Substitutions in a minibinder against a phage gp6-like head-tail connector protein

The target was a phage gp6-like head-tail connector protein from Neisseriaceae.

Target sequence: MALLDLVKAHLRIDGDEHDTLLQHLIASATAECRRFTGLKADAAELSEPDIQTGILLAVQADFDGNPAQRTVYLRAAQALWTPFCRQFGV

Starting binder sequence: SRAAGRRLIRRAQRLAAEFRDPELREYAQALVRSVAEAIRESPTYDAEQNAQEVLESVERFYRVFELQ

The two are predicted to dock like this:
């Protein structure tokens, strides 16, 4: 199932009105994940559920606009990504 | 309260474990695990509110993807 669909379900979004914004946020969060882990754009690990859930949480952090929740969600995302850091986190 | 938050997290964990689709189950479990850990690390954050939000997300995943 597509990450956009999971994000929309998580954020309670029922229509397609925000798809362009959400896809931009997914791309931005994916880039952040790559910077954090060192994973290349074509790395198979980017499809792992923990990686994708972390990206979802990072998208939520930017979409909600609440600074206090942003910190919590970004920490949650990084915790999911940590085992995948290129220094043998697998 | 933090005790109420812990009860809500356990409820979310139980629901996530019941998903039939293994890929969706892994997504739901990862979401619950990560939010639970973030709540423990942020003592000033409302544990009950965040636990309720993750439970509702897992319930929505079930309704949207497992019941269809």
């Amino acid at each position: 199932m597509a990450l956009l669909d999971l994000v929309k379900a998580h954020l309670r979004i029922d229509g397609d009105e925000h798809d362009t914004l959400l896809q931009h946020l997914i791309a931005s969060a994916t880039a952040e994940c790559r910077r954090f882990t060192g994973l290349k754009a074509d790395a198979a690990e980017l499809s792992e559920p923990d990686i994708q859930t972390g990206i979802l949480l990072a998208v939520q952090a930017d979409f909600d606009g609440n600074p206090a929740q942003r910190t919590v969600y970004l920490r949650a995302a990084q915790a999911l990504w940590t085992p995948f850091c290129r220094q043998f986190g697998v | 309260s933090r005790a109420a938050g812990r009860r809500l997290i356990r409820r979310a964990q139980r629901l996530a474990a019941e998903f039939r689709d293994p890929e969706l189950r892994e997504y739901a479990q990862a979401l619950v695990r990560s939010v639970a850990e973030a709540i423990r690390e942020s003592p000033t954050y409302d544990a009950e509110q965040n636990a309720q939000e993750v439970l509702e997300s897992v319930e929505r995943f079930y309704r949207v993807f497992e019941l269809q």

All complexes described here were modeled, so the structures and binding outcomes are predictions rather than measurements.

In trial 1, E26W reduced predicted binding. Glu26, in the binder's second helix, had rested against target Pro49. The tryptophan variant could not be placed reliably on the target, so its contacts were unknown, though a large indole may have been a poor replacement for a flexible, charged side chain. The starting design remained the parent sequence.

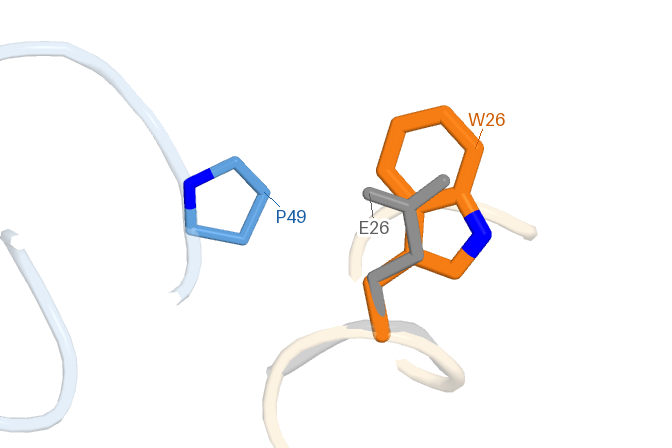
E26W beside target Pro49, with the old side chain in gray, the new one in orange and the target in blue. In every panel, a dashed line is a polar contact in that particular model; only those that persist from model to model count as bonds in the text.

Trial 2, L31D, was predicted to destabilize the complex and was dropped. Leu31 had reached from binder helix 2 to target His10, Thr53 and Leu57. No trustworthy binding mode emerged for the aspartate, but a likely cost was burying a carboxylate where a hydrocarbon side chain had fitted.

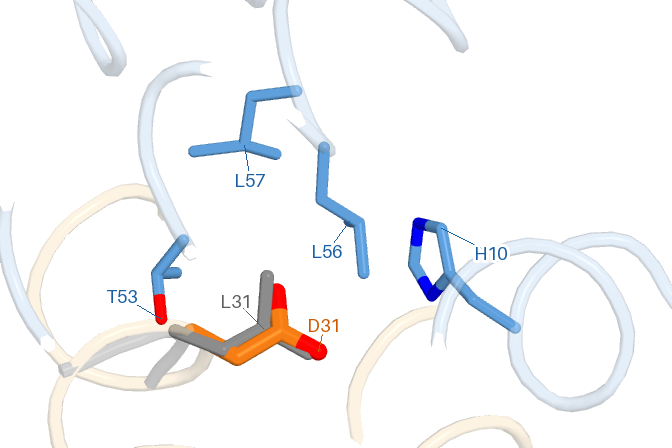
L31D laid onto the earlier design's pose, with target His10, Thr53, Leu56 and Leu57.

With E56Q in trial 3, predicted binding was weaker, and the parent sequence stood. Glu56, in binder helix 3, had formed a salt bridge with target Arg12. Glutamine is nearly the same size but neutral, which suggested that the charge mattered, although the variant's placement was too uncertain to confirm this.

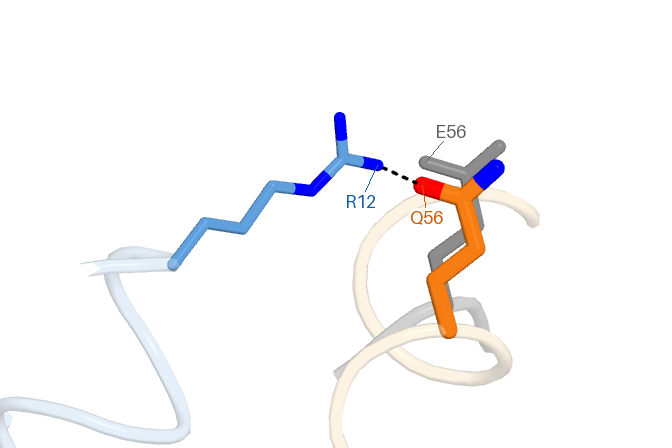
E56Q shown with target Arg12.

Trial 4 introduced Y45V, and predicted binding was greatly improved. Tyr45, in the binder loop between helices 2 and 3, had lain against target Ala68 and Val72, whereas valine touched only Val72. Elsewhere, the backbone of binder Glu41 gained a hydrogen bond to target Arg75, binder Ser34 lost its bond to the backbone of target Ala76, and binder Arg60 stopped packing against target Ala9. The smaller side chain may have let this end of the binder settle more comfortably. This variant became the parent sequence.

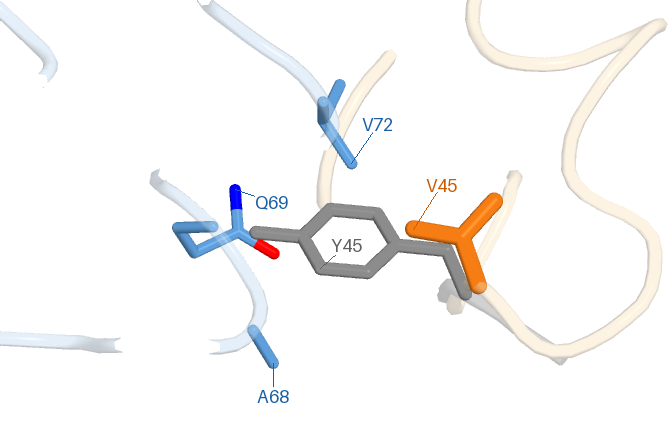
Y45V shown with target Ala68, Gln69 and Val72.

V35A, in trial 5, was expected to hurt binding badly and was not kept. Val35 in binder helix 2 had only grazed target Leu57 and Ala76, and alanine made no persistent contact. Its neighbors also suffered: binder Ser34 came away from target Ala76, and binder Ala38 from target Val72 and Ala76. The valine probably helped hold this stretch of helix in position despite its own light contact.

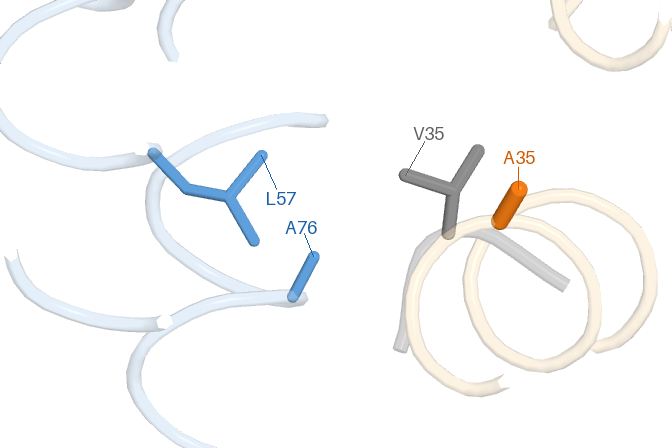
V35A shown with target Leu57 and Ala76.

Trial 6 combined E26M + S57H, which sharply reduced predicted binding. In the parent sequence, binder Glu26 met target Pro49, and Ser57 in binder helix 3 hydrogen-bonded to target His10. The variant gave no dependable model of the complex. Histidine may have been too bulky for the serine's place, but the effects of the substitutions could not be separated, and neither was retained.

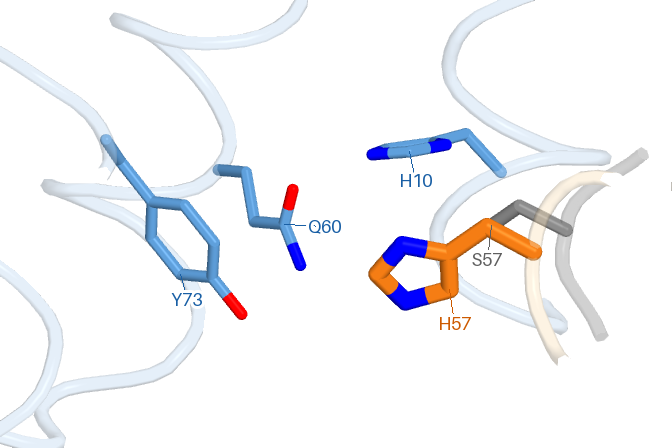
S57H shown with target His10, Gln60 and Tyr73.

In trial 7, S34W + R60Q made predicted binding much weaker. Trp34 in binder helix 2 contacted target Ala76 and Leu80, as serine had. In binder helix 3, Arg60 had hydrogen-bonded to the backbone of target Ala9 while lying against the similarly charged target Arg12. Glutamine touched both residues and removed the close pairing of charges, but gave up the hydrogen bond. Binder Ala30 and Ala38 also lost contact with target Asp50 and Ala76, respectively. Either the added bulk or the missing bond could have been responsible, and the pair was discarded.

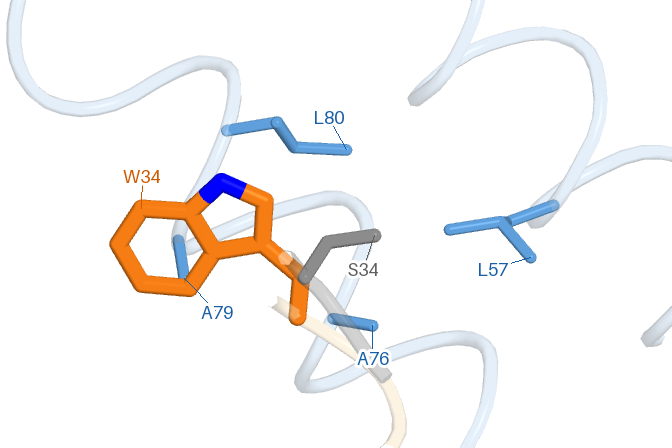
S34W shown with target Leu57, Ala76, Ala79 and Leu80.

Trial 8 made the single substitution R60V, which was predicted to diminish binding greatly. Valine touched target Ala9 but could not hydrogen-bond to its backbone and no longer reached target Arg12. Binder Ala30 again parted from target Asp50. Arginine's length and hydrogen bond thus appeared to outweigh any repulsion from the nearby positive charge, and it stayed in the parent sequence.

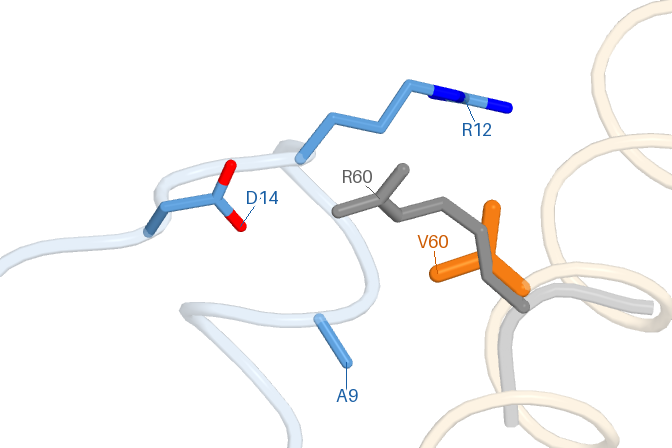
R60V shown with target Ala9, Arg12 and Asp14.

Y27V + A30K, in trial 9, was predicted to destabilize the complex substantially. In binder helix 2, Tyr27 had covered target Leu6, Pro49 and Gln52, while valine merely brushed target Thr53. Binder Lys30 kept alanine's contacts with target Asp50 and Thr53 and added a salt bridge to Asp50, but binder Arg33 lost its own bridge to that residue. Farther away, binder Ser34 regained its bond to the target Ala76 backbone, binder Asn50 lost a hydrogen bond to target Gln69, and binder Glu53 approached the like charge of target Asp64. Removing the ring and competing for the aspartate were both plausible costs. Neither substitution was carried forward.

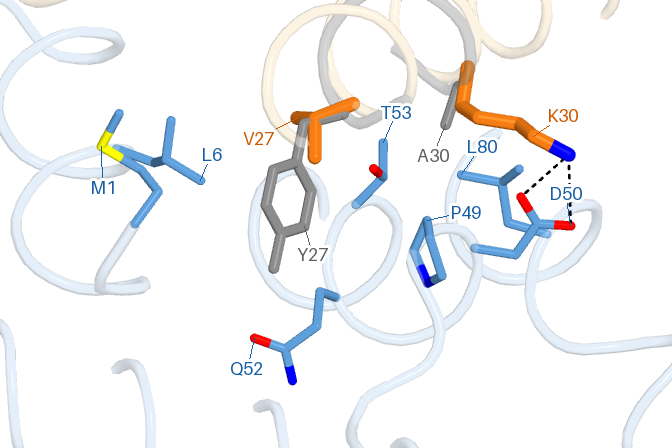
Y27V + A30K shown with target Met1, Leu6, Pro49, Asp50, Gln52, Thr53 and Leu80.

Trial 10 tested Y27H, and predicted binding was stronger. Histidine preserved the packing against target Leu6 and Pro49 and let go of target Gln52. A smaller, polar ring apparently sufficed here, though the contacts did not explain why it did better. His27 entered the parent sequence.

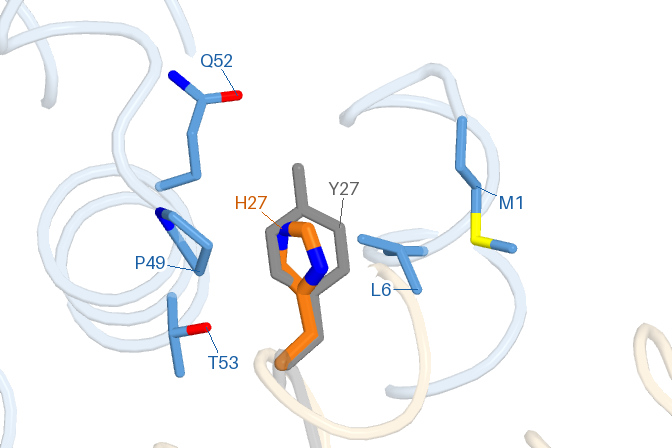
Y27H shown with target Met1, Leu6, Pro49, Gln52 and Thr53.

In trial 11, V45Y restored the loop tyrosine and markedly reduced predicted binding. Where valine had met only target Val72, tyrosine also lay against target Ala68 and Thr71 and hydrogen-bonded to the Ala68 backbone. However, binder Ala30 lost target Leu80, and binder Ala38 lost target Arg75. Read with trial 4, this suggested that the large ring made its local contacts at the expense of how helix 2 sat. Val45 was retained.

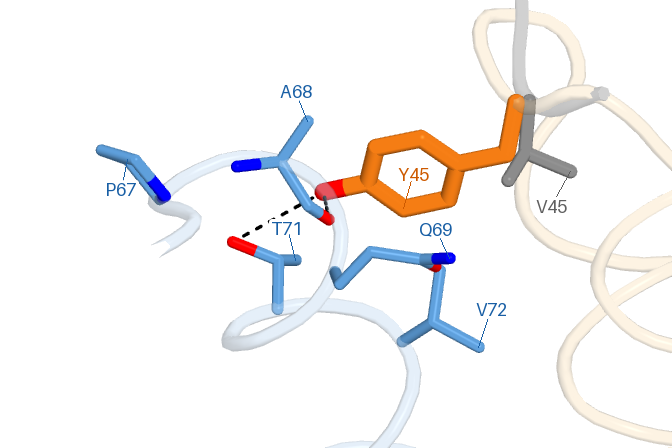
V45Y shown with target Pro67, Ala68, Gln69, Thr71 and Val72.

Trial 12, A38V, left predicted binding far weaker. Ala38, late in binder helix 2, had fitted against target Val72, Arg75 and Ala76, and valine lost Ala76. Binder Ala30 also separated from target Asp50 and binder Leu31 from target Thr53, while the backbone bond from binder Glu41 to target Arg75 disappeared. In this sequence, the branched side chain may have nudged the helix away. The parent sequence did not change.

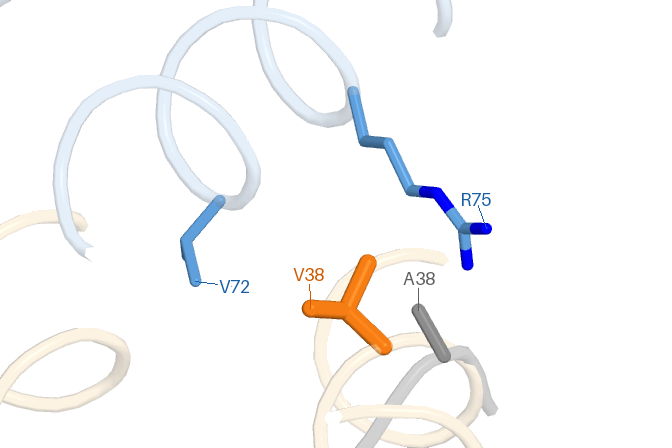
A38V with the old binder laid onto the new pose, beside target Val72 and Arg75.

Trial 13 paired A38V + F61W and was predicted to boost binding. Phe61 in binder helix 3 had contacted target Leu6, Ala9 and His10. Tryptophan kept Leu6 and His10, exchanged Ala9 for target Leu56, and hydrogen-bonded to the Leu6 backbone, as an indole can and a phenyl ring cannot. Binder Val38 now touched target Ala76 as well as Val72 and Arg75, although the backbone bond from binder Glu41 was again lost. Since A38V alone had been unfavorable, the gain pointed to Trp61, which was never tested alongside Ala38. Both substitutions passed into the parent sequence.

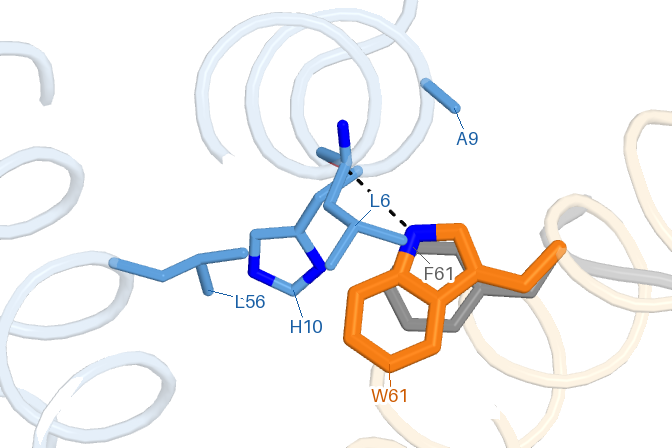
F61W shown with target Leu6, Ala9, His10 and Leu56.

L31M, in trial 14, was expected to hurt binding and was set aside. Binder Leu31 had spanned target His10, Thr53 and Leu57, but methionine held only His10. Together with the aspartate in trial 2, this implied that the site favored leucine's branched shape as well as its nonpolar character.

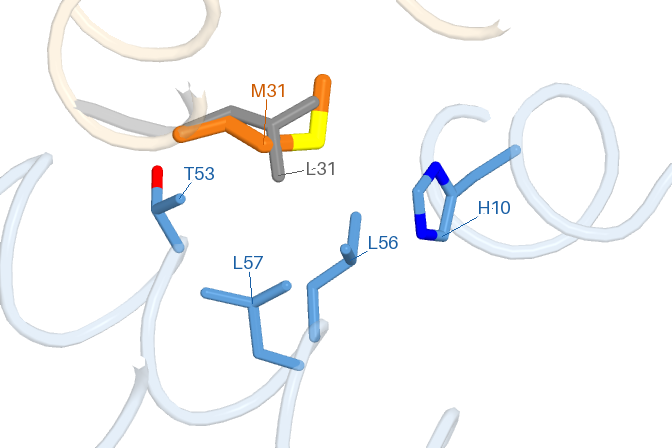
L31M shown with target His10, Thr53, Leu56 and Leu57.

With A30W + S57T in trial 15, predicted binding was greatly reduced. Binder Ala30 had nestled against target Asp50, Thr53 and Leu80, and binder Ser57 had hydrogen-bonded to target His10. Both substitutions enlarged small interface residues, so crowding was possible, but the variant's position on the target was unresolved and neither was tested alone. The parent sequence was kept.

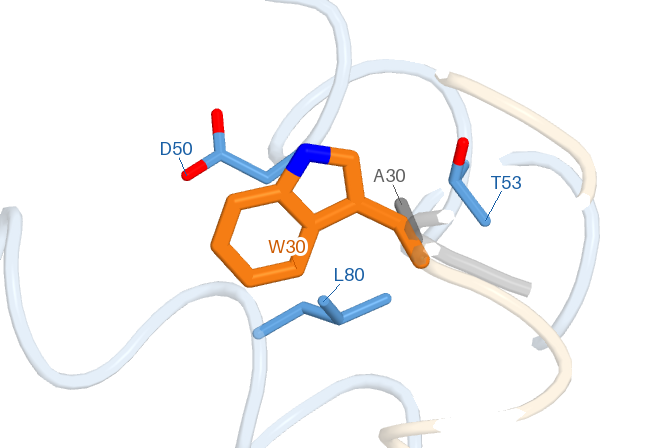
A30W shown with target Asp50, Thr53 and Leu80.

In trial 16, S42D left predicted binding essentially unchanged. Ser42, in the binder loop after helix 2, had hydrogen-bonded to target Arg75, and aspartate turned this into a salt bridge. Binder Leu24 meanwhile lost contact with target Met1. That loss, or the cost of stripping water from the charges, may have offset the new attraction. Ser42 was retained.

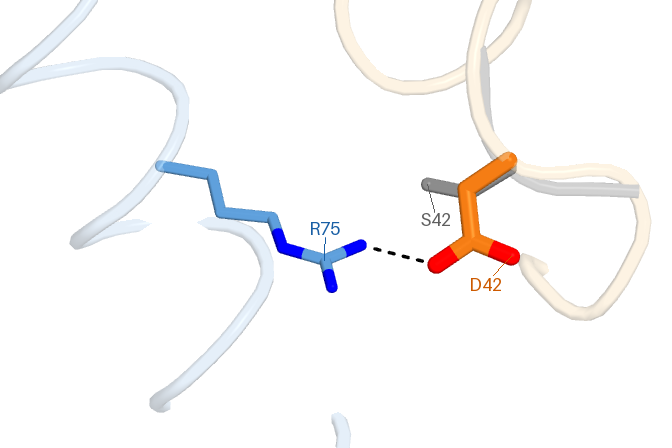
S42D shown with target Arg75.

The best design overall came from trial 13 and carried Y27H + A38V + Y45V + F61W. Its predicted binding was much stronger than that of the starting design, and its interface was modeled with confidence.

Final binder sequence: SRAAGRRLIRRAQRLAAEFRDPELREHAQALVRSVAEVIRESPTVDAEQNAQEVLESVERWYRVFELQ

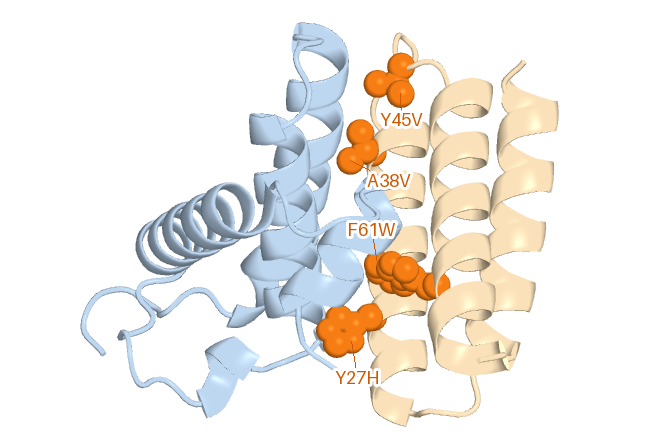
The whole final complex, with the target in pale blue, the binder in pale orange and the side chains that differ from the start as orange spheres.

Overall, the predictions favored a binder that laid helices 2 and 3 closely against this target. On binder helix 2, they preferred histidine at 27 against target Leu6 and Pro49, leucine at 31 against target His10, Thr53 and Leu57, and a supporting valine at 35. Glutamate fared better than tryptophan at 26, and binder Arg33 paired with target Asp50. Binder positions 30 and 34 stayed small, though larger residues were tried there only in combinations, and valine at 38 was accommodated only alongside Trp61. In the binder loop, the models favored a compact valine at 45 against target Val72 and accepted serine or aspartate at 42 opposite target Arg75.

On binder helix 3, the predictions favored a negative charge at 56 for target Arg12, arginine at 60 to reach the target backbone at Ala9 and His10, and tryptophan at 61 to combine packing with a bond to the target Leu6 backbone. Binder Ser57 hydrogen-bonded to target His10, and both paired variants that replaced it fared poorly. Binder Asn50, Glu53 and Phe65 also lined the interface but were never varied. The changes the predictions most clearly disfavored were aspartate or methionine at binder position 31, trimming Val35, a bulky tyrosine at 45, neutralizing Glu56 and shortening Arg60.